Fitting an antibody to SGT1

A tryptophan, with its broad double ring, sits between a tyrosine and an aspartate on a helix of our target, protein SGT1 homolog. What should an antibody offer such a surface? All structures and binding outcomes here are computed, with nothing measured experimentally.

Target sequence: MAAALDLARPRFPDSDVEQDPGAAAQELTVAMEQKPDDAEYYCQRAYAHILLQNYWDAVADAKKSLELNPNNATAFLRKGYVTI

Starting antibody Fv: VH: EVQLLESGGGLVQPGGSLRLTCATSGFTFSSFAMSWVRQAPGKGLEWVSSYLAKGGRTYYADSVKGRFTISRDNSKSTLSLHMNSLRAEDSALYFCAKEKVPNMPTGGLDSWGQGTLVTVSS VL: DIQMTQSPSTLSASVGDRVTITCRASQSVDDILAWYQQKPGKAPKLLIYTASNLESGVPSRFSGSGSGTEFTLTISSLQPDDFATYYCQHDYEAPPTFGQGTKVEIK

This is the structural model for those sequences.
Amino acid sequence: MAAALDLARPRFPDSDVEQDPGAAAQELTVAMEQKPDDAEYYCQRAYAHILLQNYWDAVADAKKSLELNPNNATAFLRKGYVTI
Amino acid sequence: EVQLLESGGGLVQPGGSLRLTCATSGFTFSSFAMSWVRQAPGKGLEWVSSYLAKGGRTYYADSVKGRFTISRDNSKSTLSLHMNSLRAEDSALYFCAKEKVPNMPTGGLDSWGQGTLVTVSS
Amino acid sequence: DIQMTQSPSTLSASVGDRVTITCRASQSVDDILAWYQQKPGKAPKLLIYTASNLESGVPSRFSGSGSGTEFTLTISSLQPDDFATYYCQHDYEAPPTFGQGTKVEIK
Repeated sequence: MAAALDLARPRFPDSDVEQDPGAAAQELTVAMEQKPDDAEYYCQRAYAHILLQNYWDAVADAKKSLELNPNNATAFLRKGYVTI
Repeated sequence: EVQLLESGGGLVQPGGSLRLTCATSGFTFSSFAMSWVRQAPGKGLEWVSSYLAKGGRTYYADSVKGRFTISRDNSKSTLSLHMNSLRAEDSALYFCAKEKVPNMPTGGLDSWGQGTLVTVSS
Repeated sequence: DIQMTQSPSTLSASVGDRVTITCRASQSVDDILAWYQQKPGKAPKLLIYTASNLESGVPSRFSGSGSGTEFTLTISSLQPDDFATYYCQHDYEAPPTFGQGTKVEIK
């Protein structure tokens, strides 16, 4: 998985999350142990949870991402409305 | 027509167990999140547990975690609540309810059963 | 957890009155808030979803408004069929909590 190999740039592209949302959520959880305040990790784990239909887990991660960086809100809101 | 019918309530002593069942029809059961909501006599509504659609994710109120188990059988279109270690404060009318929007918990609970009464007393 | 507080807890009104019930969330729930009506001995009935959308079959005298933390349910002209207890509920995150209810009684 490309996102797992790019730990120096700790983000997971949407395409990697889409390929295996369960694996992405687990890898993002591990990455958060090293950078627990990185808003992008919560943004991408929220997306993984949306794809897994863990919607309340997705909302919790999206909320945390917005608390850390309010500028992520547009991407989460757009994805959330599209998946309805 | 969407129909939800709860059963399995009754009188039980503290520490006892019950299994509630919600028989459903009139919708594609596997596509919707399902919830148990309870109401103690003369009191308000209290969310108990939800089983999201696809993926099998379950959620519980803190007051019932470790004691109640929600399950669903998509082949029979039934939802169940297995309740263990029952306490007096679990006495309530238990409703089964269906989420309005498939795959998202955003539209509220648009269909409800009539409830099944659970009474826990010594 | 997000707490939902309704006011008033009990409301006495006459047929024809405009009735307003308020629901306050302890944190933002965006517009992911529903209103329910429950008559004695009956299951709750969904009235309003996503703060302001009227559920099919619900009379147009019911309306909802608000977003974030403050929400209202309005009955523009109270009818005899509207004596009931009303509940708000957010469905924004687990646990999806209810307000404590507002009982609307005839004056």

Numbering is sequential along each chain shown. Each trial modifies the best design so far, the incumbent, and its substitutions carry forward only if it wins.

Problem: The starting antibody has no reliable pose, so its contacts are unknown. Would you expect heavy-chain G55A/Y59I, in CDR-H2, to help it engage the target?

Solution: No, it should hinder engagement. Adding a methyl group and removing an aromatic ring leaves the pose unresolved, with no contacts to explain why.

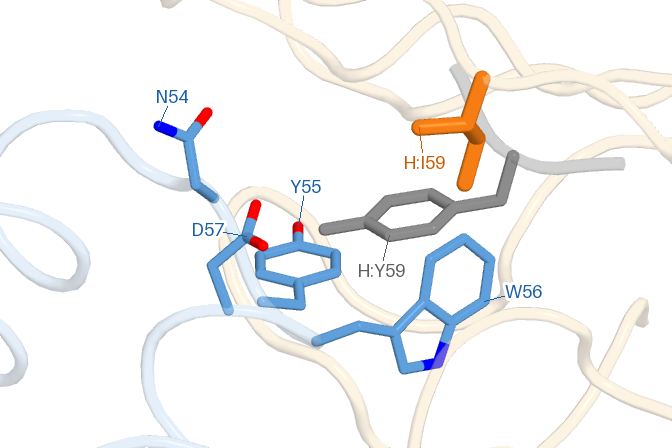
Heavy-chain Y59I with target N54, Y55, W56 and D57; close-ups show old side chains gray, new ones orange and target residues blue. The close-ups each come from a single predicted structure, whose polar contacts are dashed; some don't hold up in repeat predictions, and the text doesn't count them.

Problem: How does heavy-chain L52E with light-chain D31E, placing glutamates in CDR-H2 and CDR-L1, fare against the incumbent?

Solution: It is predicted to fare worse. One substitution adds a charge and the other lengthens an acid, but placement remains too uncertain to blame either.

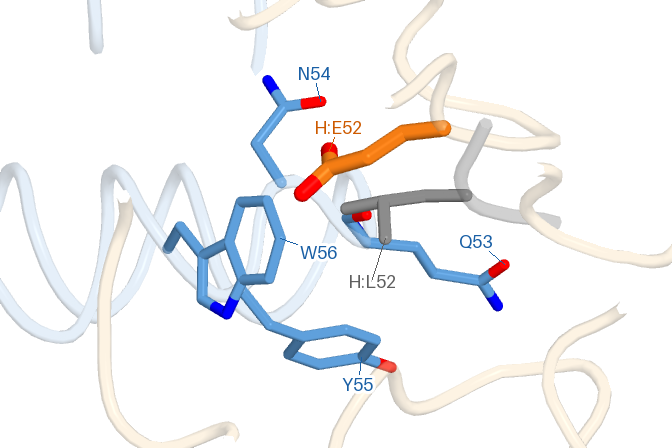
Heavy-chain L52E with target Q53, N54, Y55 and W56.

Problem: Is binding enhanced by heavy-chain R57E/P105V, which reverses a CDR-H2 charge and removes a rigid CDR-H3 proline?

Solution: No, predicted binding is diminished. Without a dependable pose, the cause stays open.

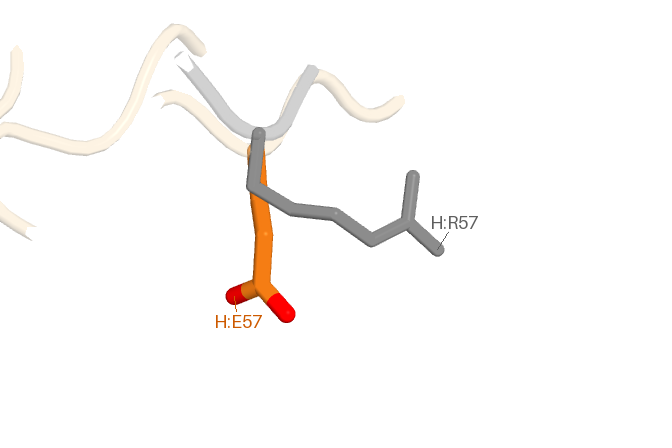
Heavy-chain R57E, with the old binder overlaid on the new pose and no target residue near enough to draw.

Problem: Should heavy-chain Y59M/N103S help, trading a CDR-H2 ring for a flexible chain and shortening a polar CDR-H3 residue?

Solution: No, it should hinder engagement. Again, there is no trustworthy interface to interpret.

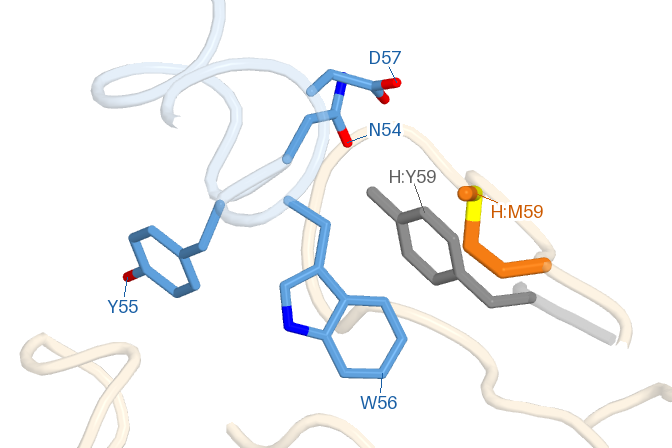
Heavy-chain Y59M with target N54, Y55, W56 and D57.

Problem: Heavy-chain R57G/T106K removes a positive charge from CDR-H2 and adds one to CDR-H3. How does it fare?

Solution: Worse, by prediction. The antibody still finds no definite placement, and the starting design remains the incumbent.

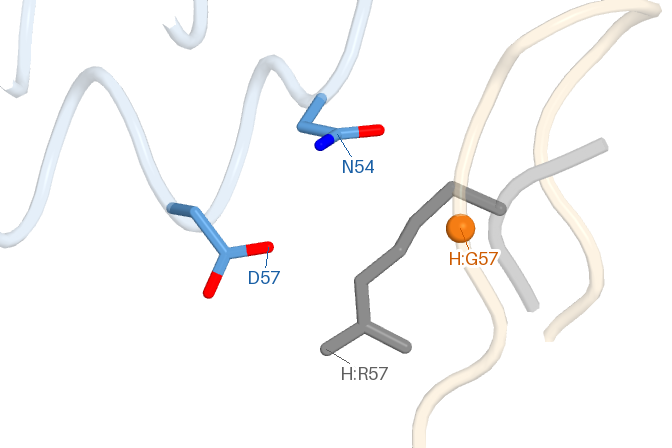
Heavy-chain R57G with target N54 and D57.

Problem: Heavy-chain G55S adds a hydroxyl to CDR-H2, while light-chain Y92L puts a smaller hydrophobe in CDR-L3. Is binding enhanced?

Solution: Yes, predicted binding is greatly enhanced, and both substitutions carry forward. A clear pose emerges: heavy-chain S55 hydrogen-bonds to target loop residue N54, and light-chain L92 rests against target V59 and T83. Serine plausibly suits the amide and leucine the helical surface, though their contributions cannot be separated.

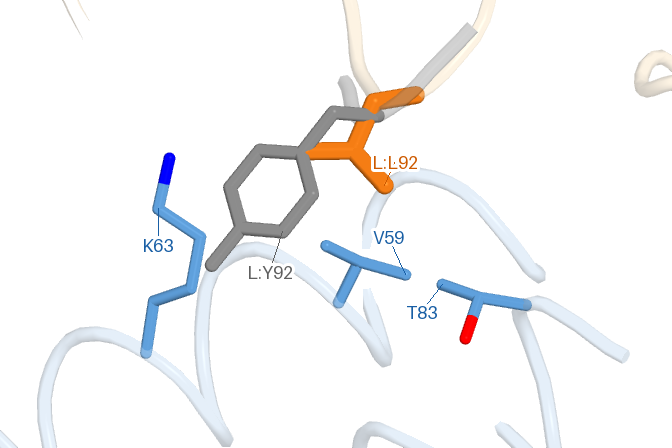
Light-chain Y92L with target V59, K63 and T83.

Problem: Heavy-chain S55 bonds to target N54, and light-chain D30 forms a salt bridge with target K79. Would you expect heavy-chain S55L with light-chain D30Y to help?

Solution: No, it should hinder engagement. The leucine meets target L52, while the tyrosine only grazes target K63 and T83. Elsewhere, the heavy chain gains packing and the light chain loses some. The added bulk apparently cannot repay the lost polar bonds.

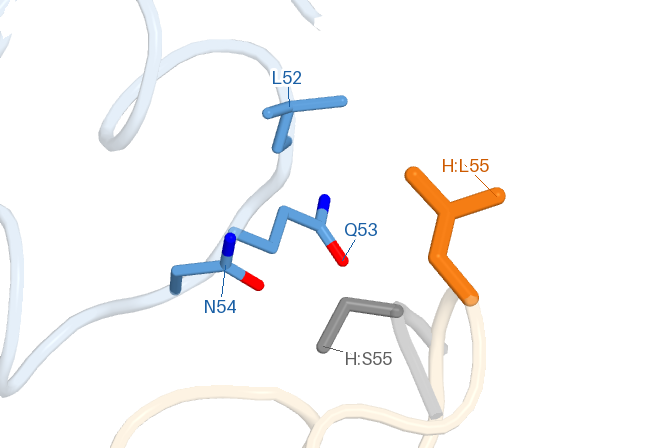
Heavy-chain S55L with target L52, Q53 and N54.

Problem: Heavy-chain M104 lies against target Y55, and light-chain E93 touches and salt-bridges target K63. How does heavy-chain M104P with light-chain E93V fare?

Solution: It is predicted to fare better and becomes the incumbent. The proline meets target W56, and the valine covers target V59 and A60. Heavy-chain N103 and P105 gain contact with target Y55 and V82 respectively, though light-chain L92 leaves target T83. Together, the new packing seems to outweigh the lost salt bridge.

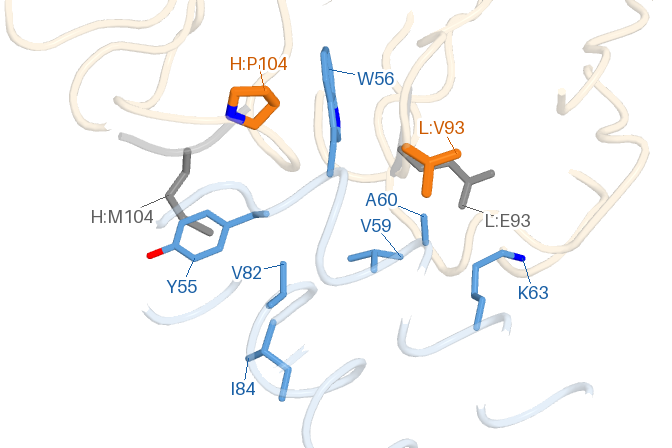
Light-chain E93V and heavy-chain M104P with target Y55, W56, V59, A60, K63, V82 and I84.

Problem: Heavy-chain Y59 contacts target W56 and D57, hydrogen-bonding to the latter, and light-chain P96 also touches that tryptophan. Is binding enhanced by heavy-chain Y59G with light-chain P96I?

Solution: No, predicted binding is sharply diminished, and the pose becomes uncertain. Removing both rings probably dismantles part of the tryptophan's enclosure.

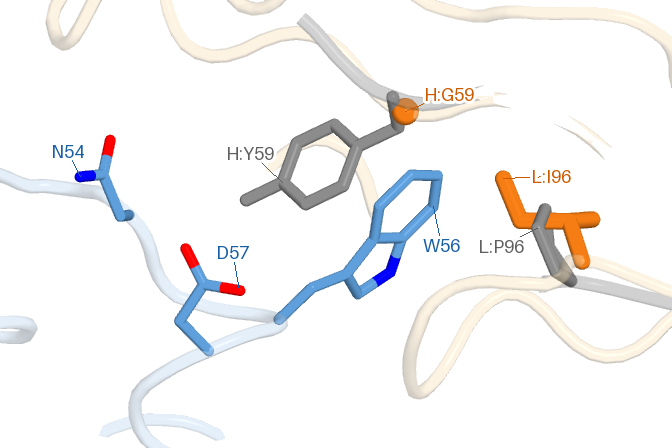
Heavy-chain Y59G and light-chain P96I, overlaid on the earlier pose, with target N54, W56 and D57.

Problem: Heavy-chain P104 and light-chain A94 both sit against target W56. Should heavy-chain P104Y with light-chain A94L help engagement?

Solution: No, it should hinder it severely. No reliable pose survives, perhaps because the larger side chains crowd the space the tryptophan occupies.

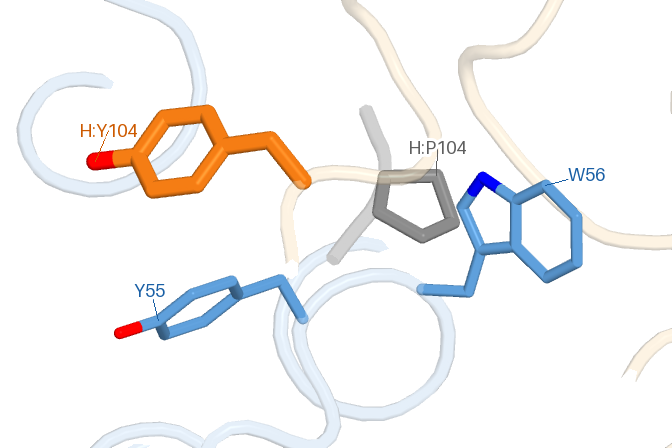
Heavy-chain P104Y, overlaid on the earlier pose, with target Y55 and W56.

Problem: Heavy-chain E99, in CDR-H3, has no lasting target contact, while light-chain V93 covers target V59 and A60. How does heavy-chain E99G with light-chain V93S fare?

Solution: It is predicted to fare worse. The glycine also stays unengaged, and the serine merely brushes target W56. Lost hydrophobic cover is a likely cause, although glycine may also loosen CDR-H3.

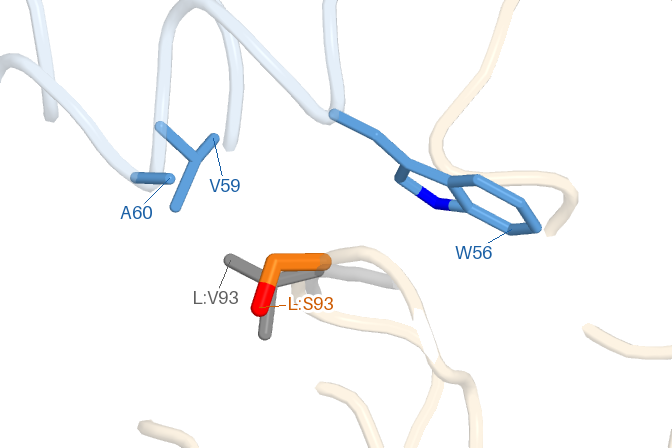
Light-chain V93S with target W56, V59 and A60.

Problem: Heavy-chain R57 leans on target N54 and salt-bridges target D57, while heavy-chain P105 contacts target Y55, W56 and V82. Does heavy-chain R57H/P105F enhance binding?

Solution: No, computed binding falls steeply. Histidine keeps both partners but trades the salt bridge for a hydrogen bond, while phenylalanine adds target V59 and T83 to proline's contacts. That wider reach may not compensate for lost charge pairing and loop rigidity.

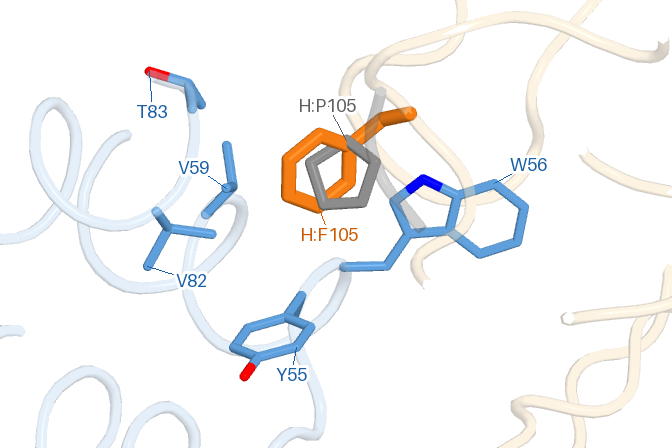
Heavy-chain P105F with target Y55, W56, V59, V82 and T83.

Problem: Heavy-chain L52 skims target Q53 and N54, and heavy-chain Y59 engages target W56 and D57. Would you expect heavy-chain L52I/Y59G to help?

Solution: No, it should greatly hinder engagement, and the pose is no longer dependable. Both trials containing heavy-chain Y59G end this way, implicating the missing tyrosine without isolating it.

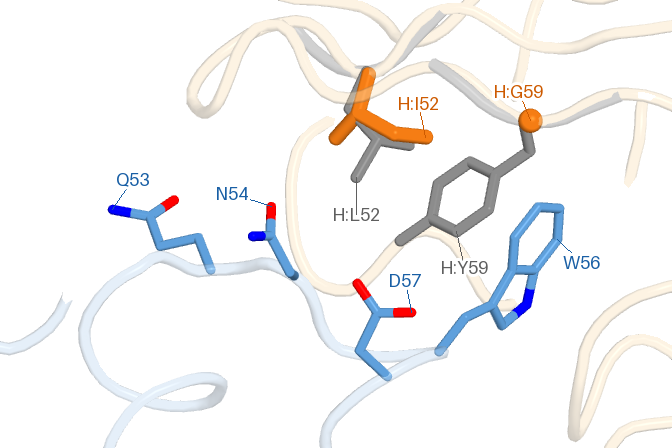
Heavy-chain L52I/Y59G, overlaid on the earlier pose, with target Q53, N54, W56 and D57.

Problem: Heavy-chain Y59 spans target W56 and D57, while heavy-chain N103 rests on target Y55. How does heavy-chain Y59H/N103D fare?

Solution: Far worse in the prediction, with a different pose. Histidine retains target W56 but loses D57, and the new aspartate finds no steady partner. A smaller ring may be unable to serve both target residues, or the added charge may be unwelcome.

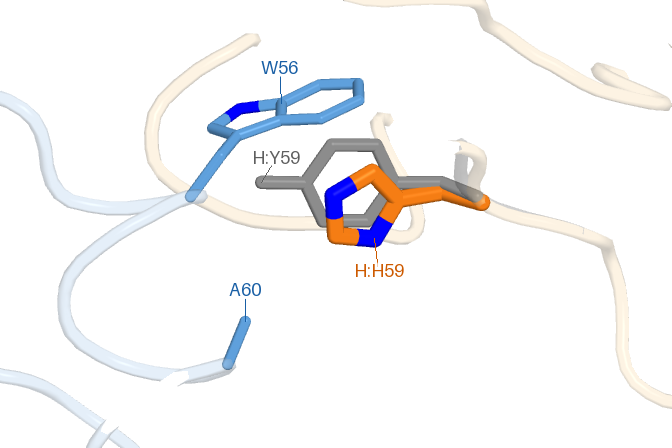
Heavy-chain Y59H with target W56 and A60, the old binder overlaid on the new pose.

Problem: Heavy-chain R57 engages target N54 and D57, and light-chain A94 touches target W56. Is binding enhanced by heavy-chain R57I with light-chain A94V?

Solution: No, modelled binding is diminished. Packing against target N54 and W56 persists, but the salt bridge disappears. That loss is a plausible cause, as is valine's extra bulk.

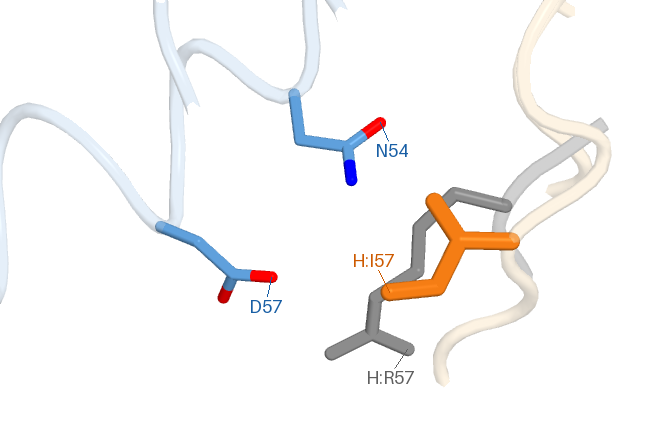
Heavy-chain R57I with target N54 and D57.

Problem: Light-chain D30 pairs with target K79, while light-chain A94 borders target W56. Should light-chain D30N/A94S help?

Solution: No, it should strongly hinder engagement. Serine still meets the tryptophan, but asparagine only grazes target I84. The pose shifts: heavy-chain S55 switches from target N54 to D57, and heavy-chain R57 approaches the like-charged target R45. Losing the salt bridge may let the antibody slip.

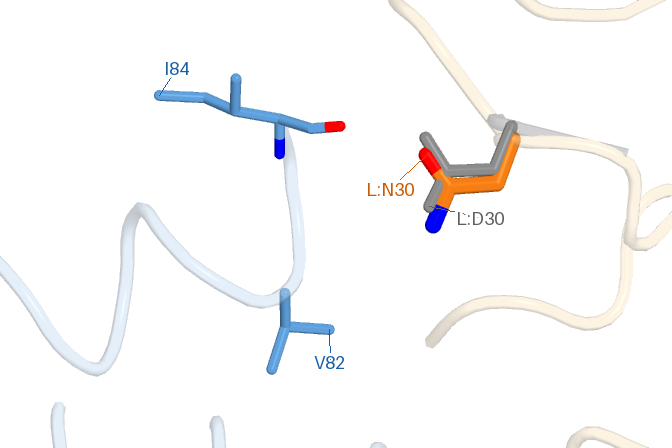
Light-chain D30N with target V82 and I84, the old binder overlaid on the new pose.

Problem: Light-chain I32 lightly touches target T83, and light-chain P96 presses against target W56. How does light-chain I32V/P96D fare?

Solution: It is predicted to fare much worse, with no settled pose. Aspartate prefers water, so burying it beside the tryptophan would probably be costly.

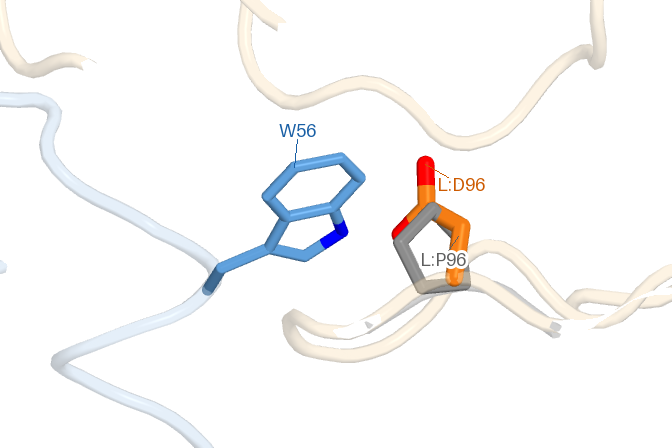
Light-chain P96D, overlaid on the earlier pose, with target W56.

Problem: Heavy-chain T106 and light-chain D31 each just brush target T83. Is binding enhanced by heavy-chain T106G with light-chain D31T?

Solution: Yes, predicted binding is enhanced, and both substitutions stay. Neither new residue contacts the target consistently, so their contacts do not explain the gain. The loops may simply settle more comfortably.

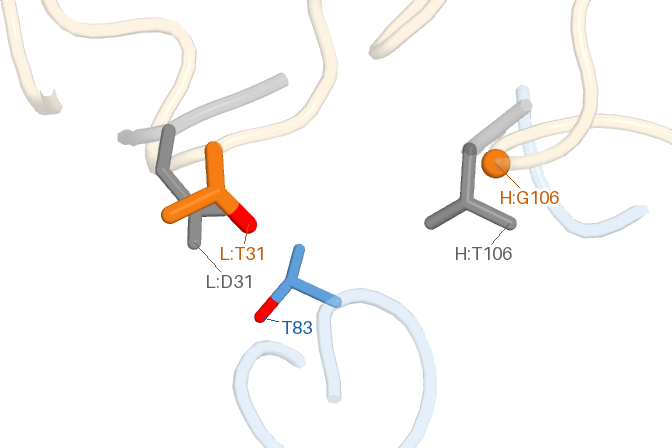
Heavy-chain T106G and light-chain D31T with target T83.

The best design overall carries heavy-chain G55S/M104P/T106G and light-chain D31T/Y92L/E93V. Its predicted binding is far better than the starting antibody's, and its interface is modelled with confidence.

Final sequence: VH: EVQLLESGGGLVQPGGSLRLTCATSGFTFSSFAMSWVRQAPGKGLEWVSSYLAKSGRTYYADSVKGRFTISRDNSKSTLSLHMNSLRAEDSALYFCAKEKVPNPPGGGLDSWGQGTLVTVSS VL: DIQMTQSPSTLSASVGDRVTITCRASQSVDTILAWYQQKPGKAPKLLIYTASNLESGVPSRFSGSGSGTEFTLTISSLQPDDFATYYCQHDLVAPPTFGQGTKVEIK

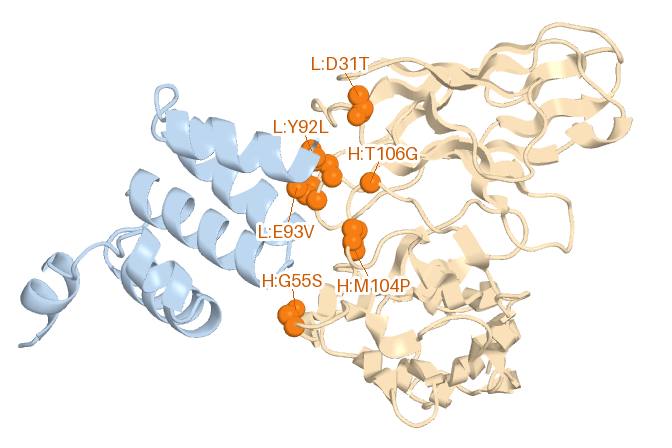
The final complex, with the target pale blue, the binder pale orange and side chains that differ from the start as orange spheres.

What does this target want? Because substitutions come in pairs, individual preferences are inferences, but the predictions favor a snug enclosure for target W56. Heavy-chain S50, Y59, P104 and P105 line it with light-chain A94 and P96, while light-chain D91 adds a backbone hydrogen bond. Compact prolines and alanine suit this space. Next door, the aliphatic light-chain L92 and V93 cover target V59, with the valine also reaching target A60.

Around that core, the predictions favor matched polar partners. Target D57 takes a positive charge from heavy-chain R57 and a hydrogen bond from heavy-chain Y59. Target N54 pairs with the small, polar heavy-chain S55, and target K79 with the acidic light-chain D30. The neutral amides heavy-chain N103 and light-chain Q27 hydrogen-bond to target Q53 and K63 respectively.

The predictions discourage adding bulk or charge beside the tryptophan, replacing heavy-chain Y59, or giving up the salt bridges to target D57 and K79. The bridge to target K63, by contrast, appears expendable when better hydrophobic packing comes in exchange.